# Mutating an antibody Fv against a DksA C4-type domain-containing protein

The target is a DksA C4-type domain-containing protein, or possibly one domain of it. Its site combines helices and loops, with an aromatic patch bordered by charged side chains.

Target sequence: MMSELEQLKEDICMKSFGRSRNLALAAGQCVKCGTYDLDFRDEPSQREYKLTVWCQSCQDDFFGLGSDGEIAWEEDED

Starting antibody Fv: VH: QVQLQQSDAELVKPGASVKISCKASGYTFTDYGMHWAKQKPEQGLEWIGYILPEVGFAKYNEKFKGKATLTADKSSSTAYMQLNSLTSEDSAVYFCKRPDSRHWGQGTTLTVSS VL: DIQMTQSPASLSVSVGETVTITCRASENVGSRLAWYQQKQGKSPQLLVYAISKLKDGVPSRFSGSGSGTQYSLKINSLQSEDFGSYYCQHMSFLSLTFGGGTRLEIK

In silico complex, binder last:
Amino acid sequence: MMSELEQLKEDICMKSFGRSRNLALAAGQCVKCGTYDLDFRDEPSQREYKLTVWCQSCQDDFFGLGSDGEIAWEEDED
Amino acid sequence: QVQLQQSDAELVKPGASVKISCKASGYTFTDYGMHWAKQKPEQGLEWIGYILPEVGFAKYNEKFKGKATLTADKSSSTAYMQLNSLTSEDSAVYFCKRPDSRHWGQGTTLTVSS
Amino acid sequence: DIQMTQSPASLSVSVGETVTITCRASENVGSRLAWYQQKQGKSPQLLVYAISKLKDGVPSRFSGSGSGTQYSLKINSLQSEDFGSYYCQHMSFLSLTFGGGTRLEIK
């Protein structure tokens, strides 16, 4: 039985990203960008995929990091 | 350039409410969350909570539930924090920041004076 | 909930000394650990990100290290401009956690 909280998360992802959270999670897909490439750099990132349903790249973008944990400072140095 | 510009210092009476703003520029406001932190004079930093501007979802540190309310206005690229039922314990500098390590607002000093 | 325990809370040291500040996390925090310096009356300034990477312009006398639950900031040969407060920080989707801070003072 789906809880009201789980339905809310589903509705938010459909509204924000145009993608079902539940289907993306079941298919091993990023709900934000749609990629199926779910290689995670560390265990915390793997754990947070189960929370947000975001791939490593979308997580890194949110936190301002490069693909290998580098900071995306280049746009600020000019 | 990414910039987070906070509203001016506030001097308020106990029991009042205040709304502090954080205007974002230089990036797509809805692409990132916005965190808020509190720092009492000569003390450490405390996390208050964050808001996700795209959807309006906010999450709070338990210590600040009922004290702080986070909102965002997508049309003005501005995040807001309202603090209610003010006491002297709320006197502090409050910062907004993006989730990344680099981008902080300049801080807003709140003084609650009886 | 992740807790960050930072030590020491304060130090009184002389210019030229070497100091080490530590943060212990209640669980593995991965690579999302940063160190900040804060001068009185100013916003925190980033020193180290991703555990060990120096922000551009930060002197090489600063270094970060650690893994799992134990992390350190080391300052070799302290300069007068290094006095102030230092914080470790972890961030996740659920929360943002600061260490309690270390105040570094002139002896």
């Amino acid at each position: 039985m789906m809880s009201e909280l789980e339905q809310l998360k589903e509705d938010i992802c459909m509204k924000s990203f145009g993608r079902s959270r539940n289907l993306a999670l079941a298919a091993g897909q990023c709900v934000k960008c749609g990629t199926y490439d779910l290689d995670f750099r560390d265990e915390p990132s793997q754990r947070e995929y189960k929370l947000t349903v975001w791939c490593q790249s979308c997580q890194d973008d949110f936190f301002g990091l490069g693909s290998d944990g580098e900071i995306a400072w280049e746009e600020d140095e000019d | 350039q990414v910039q987070l510009q906070q509203s001016d210092a506030e001097l308020v009476k106990p029991g009042a409410s205040v709304k502090i703003s954080c205007k974002a520029s230089g990036y797509t406001f809805t692409d990132y969350g916005m965190h808020w932190a509190k720092q009492k004079p000569e003390q450490g930093l405390e996390w208050i909570g964050y808001i996700l501007p795209e959807v309006g979802f906010a999450k709070y540190n338990e210590k600040f539930k009922g004290k702080a309310t986070l909102t965002a206005d997508k049309s003005s690229s501005t995040a807001y924090m309202q603090l209610n039922s003010l006491t002297s314990e709320d006197s502090a500098v409050y910062f907004c920041k993006r989730p990344d390590s680099r981008h902080w607002g300049q801080g807003t000093t709140l003084t609650v004076s009886s | 909930d992740i807790q960050m325990t930072q030590s020491p809370a304060s130090l009184s040291v002389s210019v030229g000394e070497t100091v080490t500040i530590t943060c212990r996390a209640s669980e593995n925090v991965g690579s999302r650990l940063a160190w900040y310096q804060q001068k009185q009356g100013k916003s925190p300034q980033l020193l180290v990100y991703a555990i060990s990477k120096l922000k551009d312009g930060v002197p090489s006398r600063f270094s970060g290290s650690g893994s799992g639950t134990q992390y350190s900031l080391k300052i070799n040969s302290l300069q007068s401009e290094d006095f102030g407060s230092y914080y470790c920080q972890h961030m996740s989707f659920l929360s943002l956690t600061f260490g309690g801070g270390t105040r570094l003072e002139i002896k």

Every structure and binding outcome here comes from computational prediction, with nothing measured experimentally. Binder residues are labelled HC (heavy chain) or LC (light chain), and unlabelled residues belong to the target. Numbering is sequential along each chain.

Initially, the CDR-H3 and CDR-L3 loops meet at Phe62 and Phe63, while CDR-L1 forms salt bridges with Arg47 and Glu48. Each design adds a mutation to the current lead, the best design so far.

## Design 1: HC S101T

HC Ser101, in CDR-H3, only grazes Phe63. Next to the current lead, the S101T variant is predicted to bind about equally well. Its placement is uncertain, so the extra methyl group has no clear role, and serine stays.

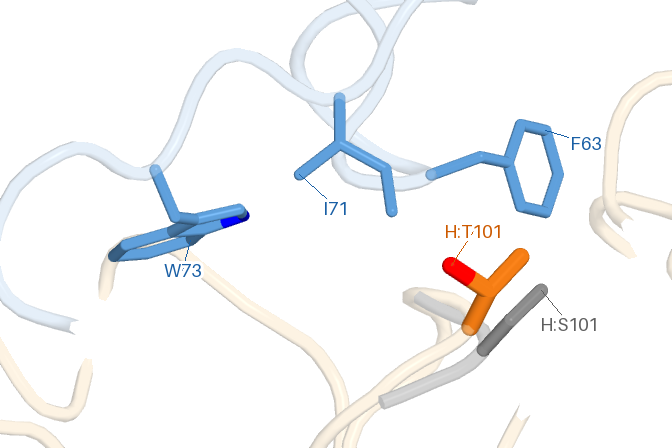
HC S101T, with the old side chain gray, the new one orange, and target Phe63, Ile71 and Trp73 blue. Throughout, dashed lines are the polar contacts of just the one model drawn; only those that persist from model to model count as bonds in the text.

## Design 2: HC D100N

HC Asp100, in CDR-H3, lightly touches Phe62, Phe63, Gly64 and Trp73. The binder with D100N is expected to bind less avidly than the current lead. No reliable pose emerges. Asparagine has a similar shape but no charge, suggesting that the carboxylate matters.

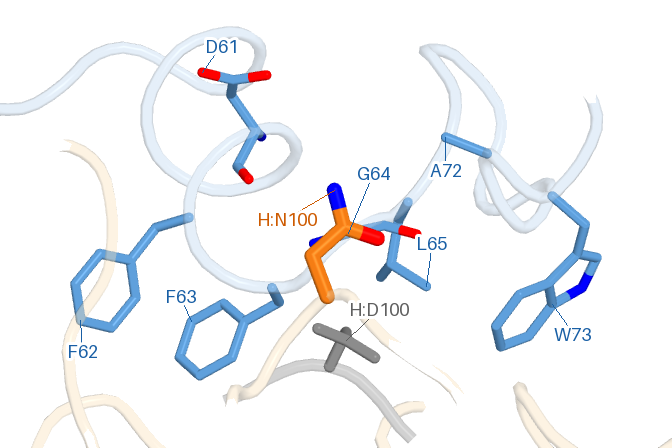
HC D100N, overlaid on the earlier pose near Phe62, Phe63 and Gly64.

## Design 3: LC N28W

LC Asn28, in CDR-L1, rests against Pro44. Compared with the current lead, N28W produces roughly equivalent predicted binding. Tryptophan covers Asp42, Glu43 and Pro44, but this acidic surface probably offers an aromatic ring little reward. Asparagine stays.

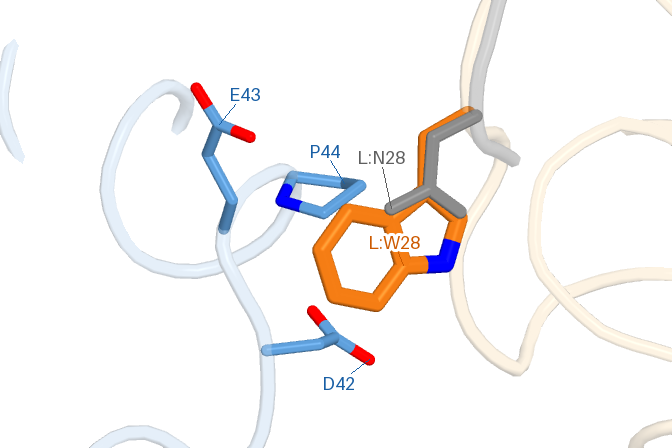
LC N28W beside Asp42, Glu43 and Pro44.

## Design 4: HC P99I

HC Pro99, in CDR-H3, lies against Phe62 and Phe63. The P99I variant is modelled to bind about as well as the current lead. Its contacts cannot be assigned reliably, leaving the tie unexplained, and proline is retained.

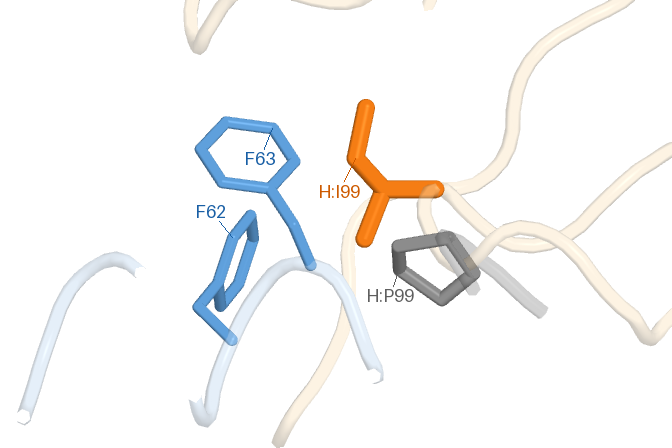
HC P99I with Phe62 and Phe63.

## Design 5: HC S101W

S101W puts a large ring where HC Ser101 skims Phe63. This binder is expected to bind about as avidly as the current lead. Tryptophan reaches Leu65 and LC Tyr49 hydrogen-bonds to the Ile71 backbone, but HC Pro99 loses Phe63. These changes may cancel, and the mutation is set aside.

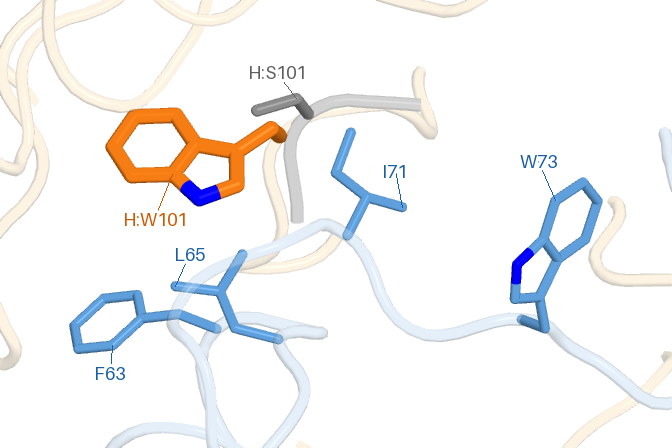
HC S101W among Phe63, Leu65, Ile71 and Trp73.

## Design 6: LC F93K

LC Phe93, in CDR-L3, contacts Glu48, Thr52, Trp54, Gln59, Phe62 and Phe63, and its backbone hydrogen-bonds to Glu48. F93K produces looser predicted binding than the current lead. The new geometry is uncertain, but a flexible, charged lysine probably suits this aromatic pocket poorly.

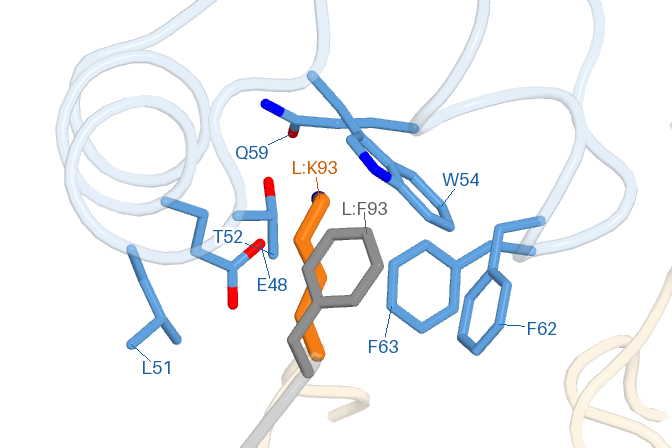
LC F93K, overlaid on the earlier pose near Thr52, Trp54 and Phe62.

## Design 7: HC D100W

D100W replaces HC Asp100, with its faint contacts to Phe62, Phe63, Gly64 and Trp73. Next to the current lead, this variant is predicted to bind worse. It has no dependable pose. Since both neutral replacements fall short, the charge may help organize the loop.

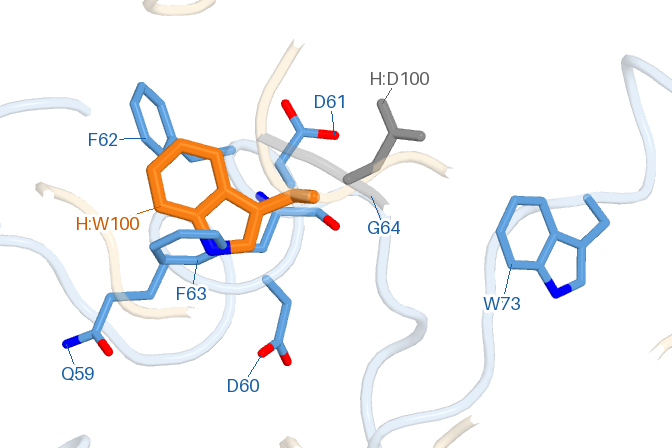
HC D100W, overlaid on the earlier pose near Phe62, Phe63 and Trp73.

## Design 8: LC S92R

LC Ser92, in CDR-L3, brushes Glu48 and Phe63. The binder with S92R is expected to bind less avidly than the current lead. Its contacts are unresolved, though arginine may be too bulky to exploit the nearby negative charge.

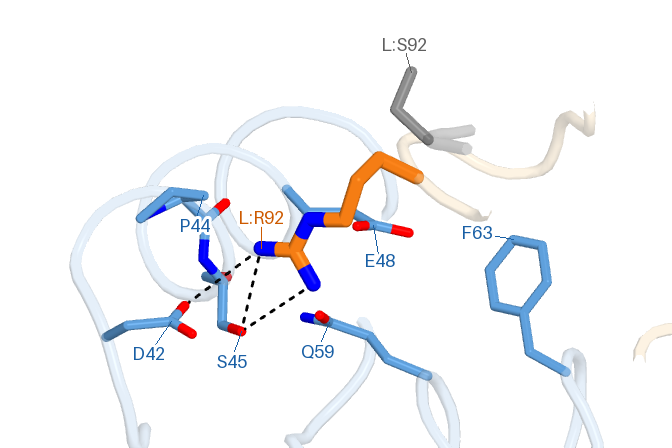
LC S92R near Glu48 and Phe63.

## Design 9: LC R32F

LC Arg32, in CDR-L1, forms a salt bridge with Glu48 and leans on Phe63. R32F produces tighter predicted binding, and this design becomes the current lead.

The ring nestles among Pro44, Ser45, Glu48, Phe63 and Leu65, and LC Asn28 gains a backbone hydrogen bond to Arg47. Packing is lost between HC Pro99 and Phe63, LC Tyr49 and Ile71, and LC Phe93 and Glu48. Burying nonpolar surface plausibly outweighs these losses and that of the salt bridge, whose charges must compete with water.

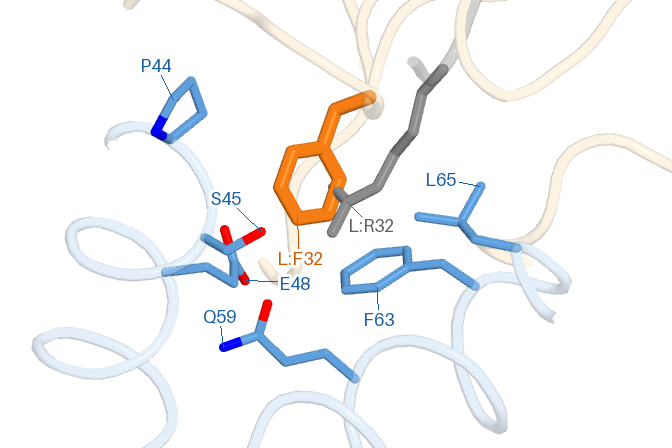
LC R32F among Pro44, Glu48, Phe63 and Leu65.

## Design 10: LC F32W

F32W enlarges LC Phe32 in its niche among Pro44, Ser45, Glu48, Phe63 and Leu65. Next to the current lead, this variant is predicted to bind far worse. It cannot be placed reliably, but the double ring likely exceeds the available space.

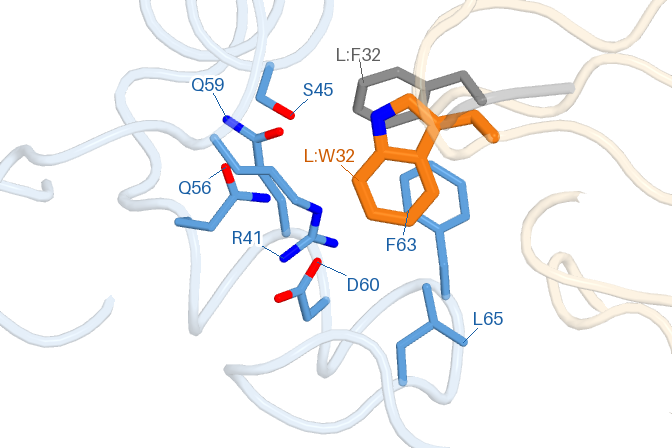
LC F32W near Ser45, Phe63 and Leu65.

## Design 11: LC S31R

LC Ser31, in CDR-L1, hydrogen-bonds to Arg41 and, through its backbone, to Asp42. The binder with S31R is expected to bind far less avidly than the current lead. Its pose is unclear. Arginine may disrupt these bonds and repel Arg41.

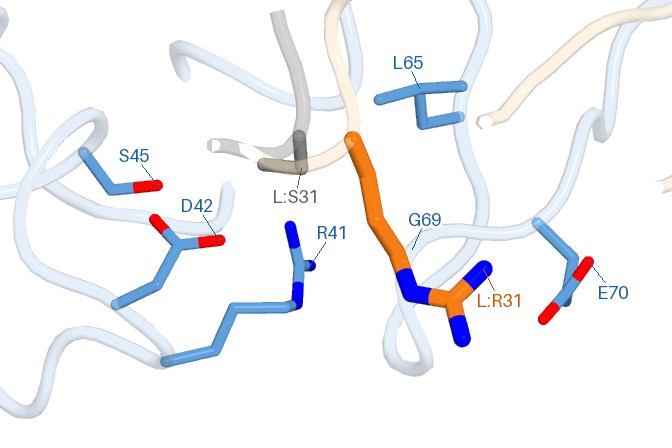
LC S31R beside Arg41 and Asp42.

## Design 12: HC S101T

HC Ser101 still only grazes Phe63, and S101T now enters a binder carrying LC R32F. It produces far tighter predicted binding, making this design the current lead.

The pose shifts. Threonine forms a backbone-to-backbone hydrogen bond with Phe63, plus hydrogen bonds to the Phe63 and Gly64 backbones. HC Tyr32 hydrogen-bonds to the Phe62 backbone, LC Asn28 does so to Glu43, and HC Arg102 forms a salt bridge with Asp68. The same mutation is neutral in Design 1, so LC R32F apparently makes this arrangement accessible. A mutation's value depends on its background.

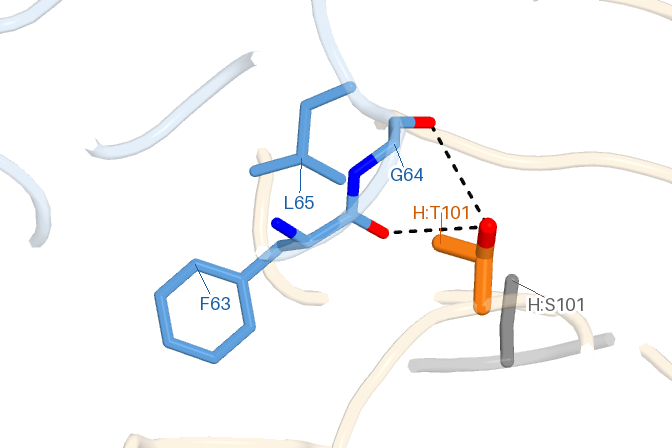
HC S101T with Phe63, Gly64 and Leu65.

## Design 13: LC F93Y

LC Phe93 now contacts Thr52, Trp54 and Phe62, keeping its backbone hydrogen bond to Glu48. The F93Y variant is predicted to bind better than the current lead and replaces it.

Tyrosine preserves those contacts. Elsewhere, HC Asp31 touches and hydrogen-bonds to Ser16, HC Tyr32 switches its hydrogen bond from Phe62 to target Lys32, and LC Glu27 loses its Arg47 salt bridge. Unlike lysine, tyrosine retains the ring this pocket seems to need. Its hydroxyl has no evident partner, so the gain may be indirect.

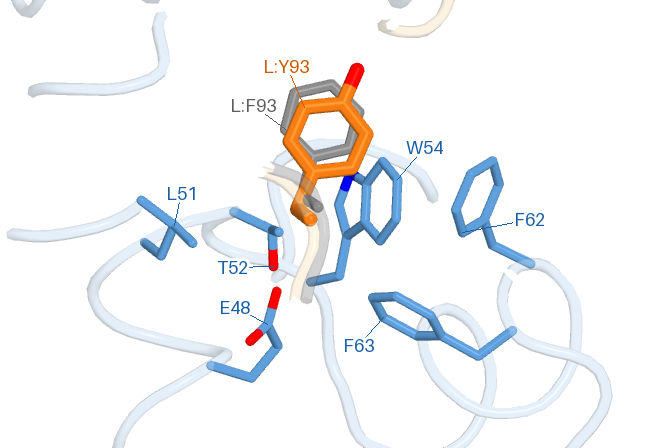
LC F93Y among Glu48, Thr52, Trp54 and Phe62.

## Design 14: HC F57W

HC Phe57, in CDR-H2, sits against Leu5 and Leu8. The binder with F57W is expected to bind less avidly than the current lead. Tryptophan keeps both contacts and LC Tyr93 gains Leu51, but the hydrogen bonds to target Ser16 and Lys32 disappear. The larger ring may nudge CDR-H1 out of position.

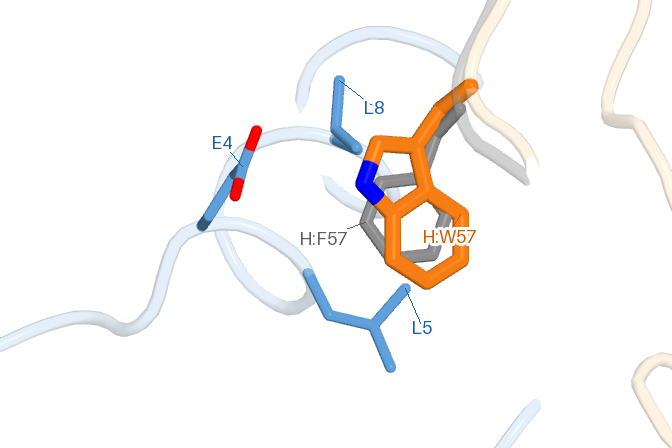
HC F57W beside Glu4, Leu5 and Leu8.

## Design 15: HC R102F

HC Arg102, in CDR-H3, touches Gly64, hydrogen-bonds to its backbone and pairs with Asp68. Compared with the current lead, R102F produces roughly equivalent predicted binding. Phenylalanine contacts Phe63, Gly64 and Ala72. Among other shifts, LC Ala50 gains Leu65 while HC Thr101 loses its backbone-to-backbone bond. New packing seemingly offsets lost polar contacts, and arginine stays.

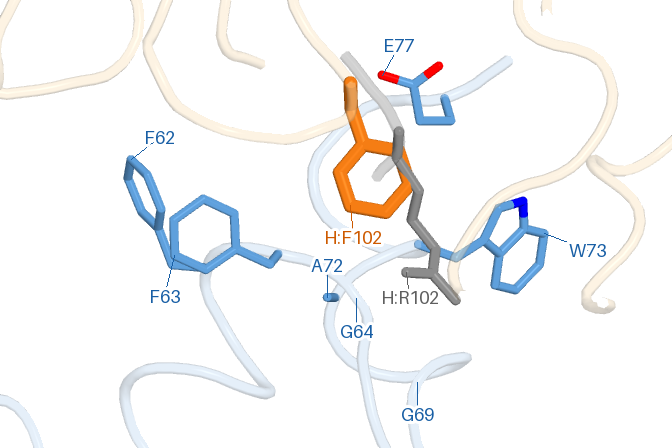
HC R102F near Phe63, Gly64 and Ala72.

## Design 16: LC L94F

LC Leu94, in CDR-L3, rests on Leu51. Next to the current lead, the L94F variant is predicted to bind about equally well. The ring keeps Leu51 and reaches Lys9. LC Glu27 regains its Arg47 salt bridge while HC Arg102 loses Asp68, possibly an even trade. Leucine stays.

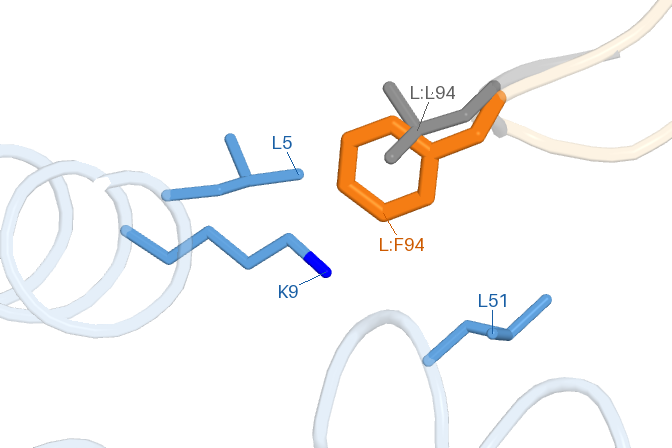
LC L94F with Leu5, Lys9 and Leu51.

## The resulting design: LC R32F + HC S101T + LC F93Y

Design 13 is the best overall. It is predicted to bind far better than the starting Fv, and its interface is modelled with confidence.

Final sequence: VH: QVQLQQSDAELVKPGASVKISCKASGYTFTDYGMHWAKQKPEQGLEWIGYILPEVGFAKYNEKFKGKATLTADKSSSTAYMQLNSLTSEDSAVYFCKRPDTRHWGQGTTLTVSS VL: DIQMTQSPASLSVSVGETVTITCRASENVGSFLAWYQQKQGKSPQLLVYAISKLKDGVPSRFSGSGSGTQYSLKINSLQSEDFGSYYCQHMSYLSLTFGGGTRLEIK

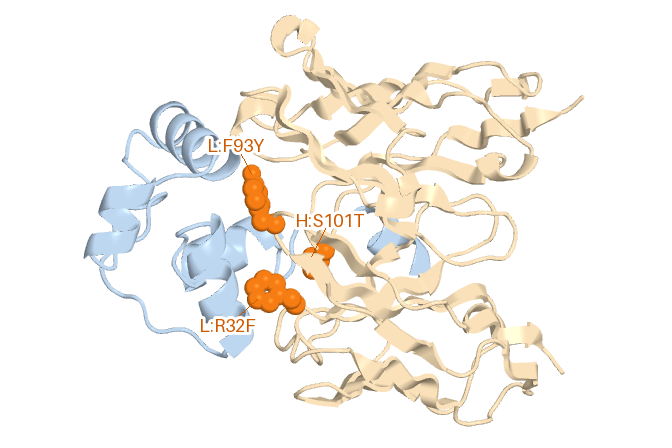
The final complex, with the target pale blue, the binder pale orange and the mutated side chains as orange spheres.

## What this target wants from a binder

The predictions favor an interface centered on Phe62 and Phe63. LC position 32 does best with phenylalanine, spanning Pro44, Phe63 and Leu65. LC position 93 wants an aromatic ring, preferably tyrosine, against Trp54 and Phe62. Once LC Phe32 is present, HC position 101 favors threonine, which hydrogen-bonds to the target backbone.

Around this core, the predictions favor keeping HC Asp100, HC Phe57 and the small LC Ser31 and LC Ser92. They disfavor arginine at LC positions 31 and 92, lysine at LC position 93, asparagine or tryptophan at HC position 100, and tryptophan at LC position 32 or HC position 57. Aromatic replacements for LC Asn28, LC Leu94 or HC Arg102 bring no clear predicted gain, so touching more of the target is not enough by itself.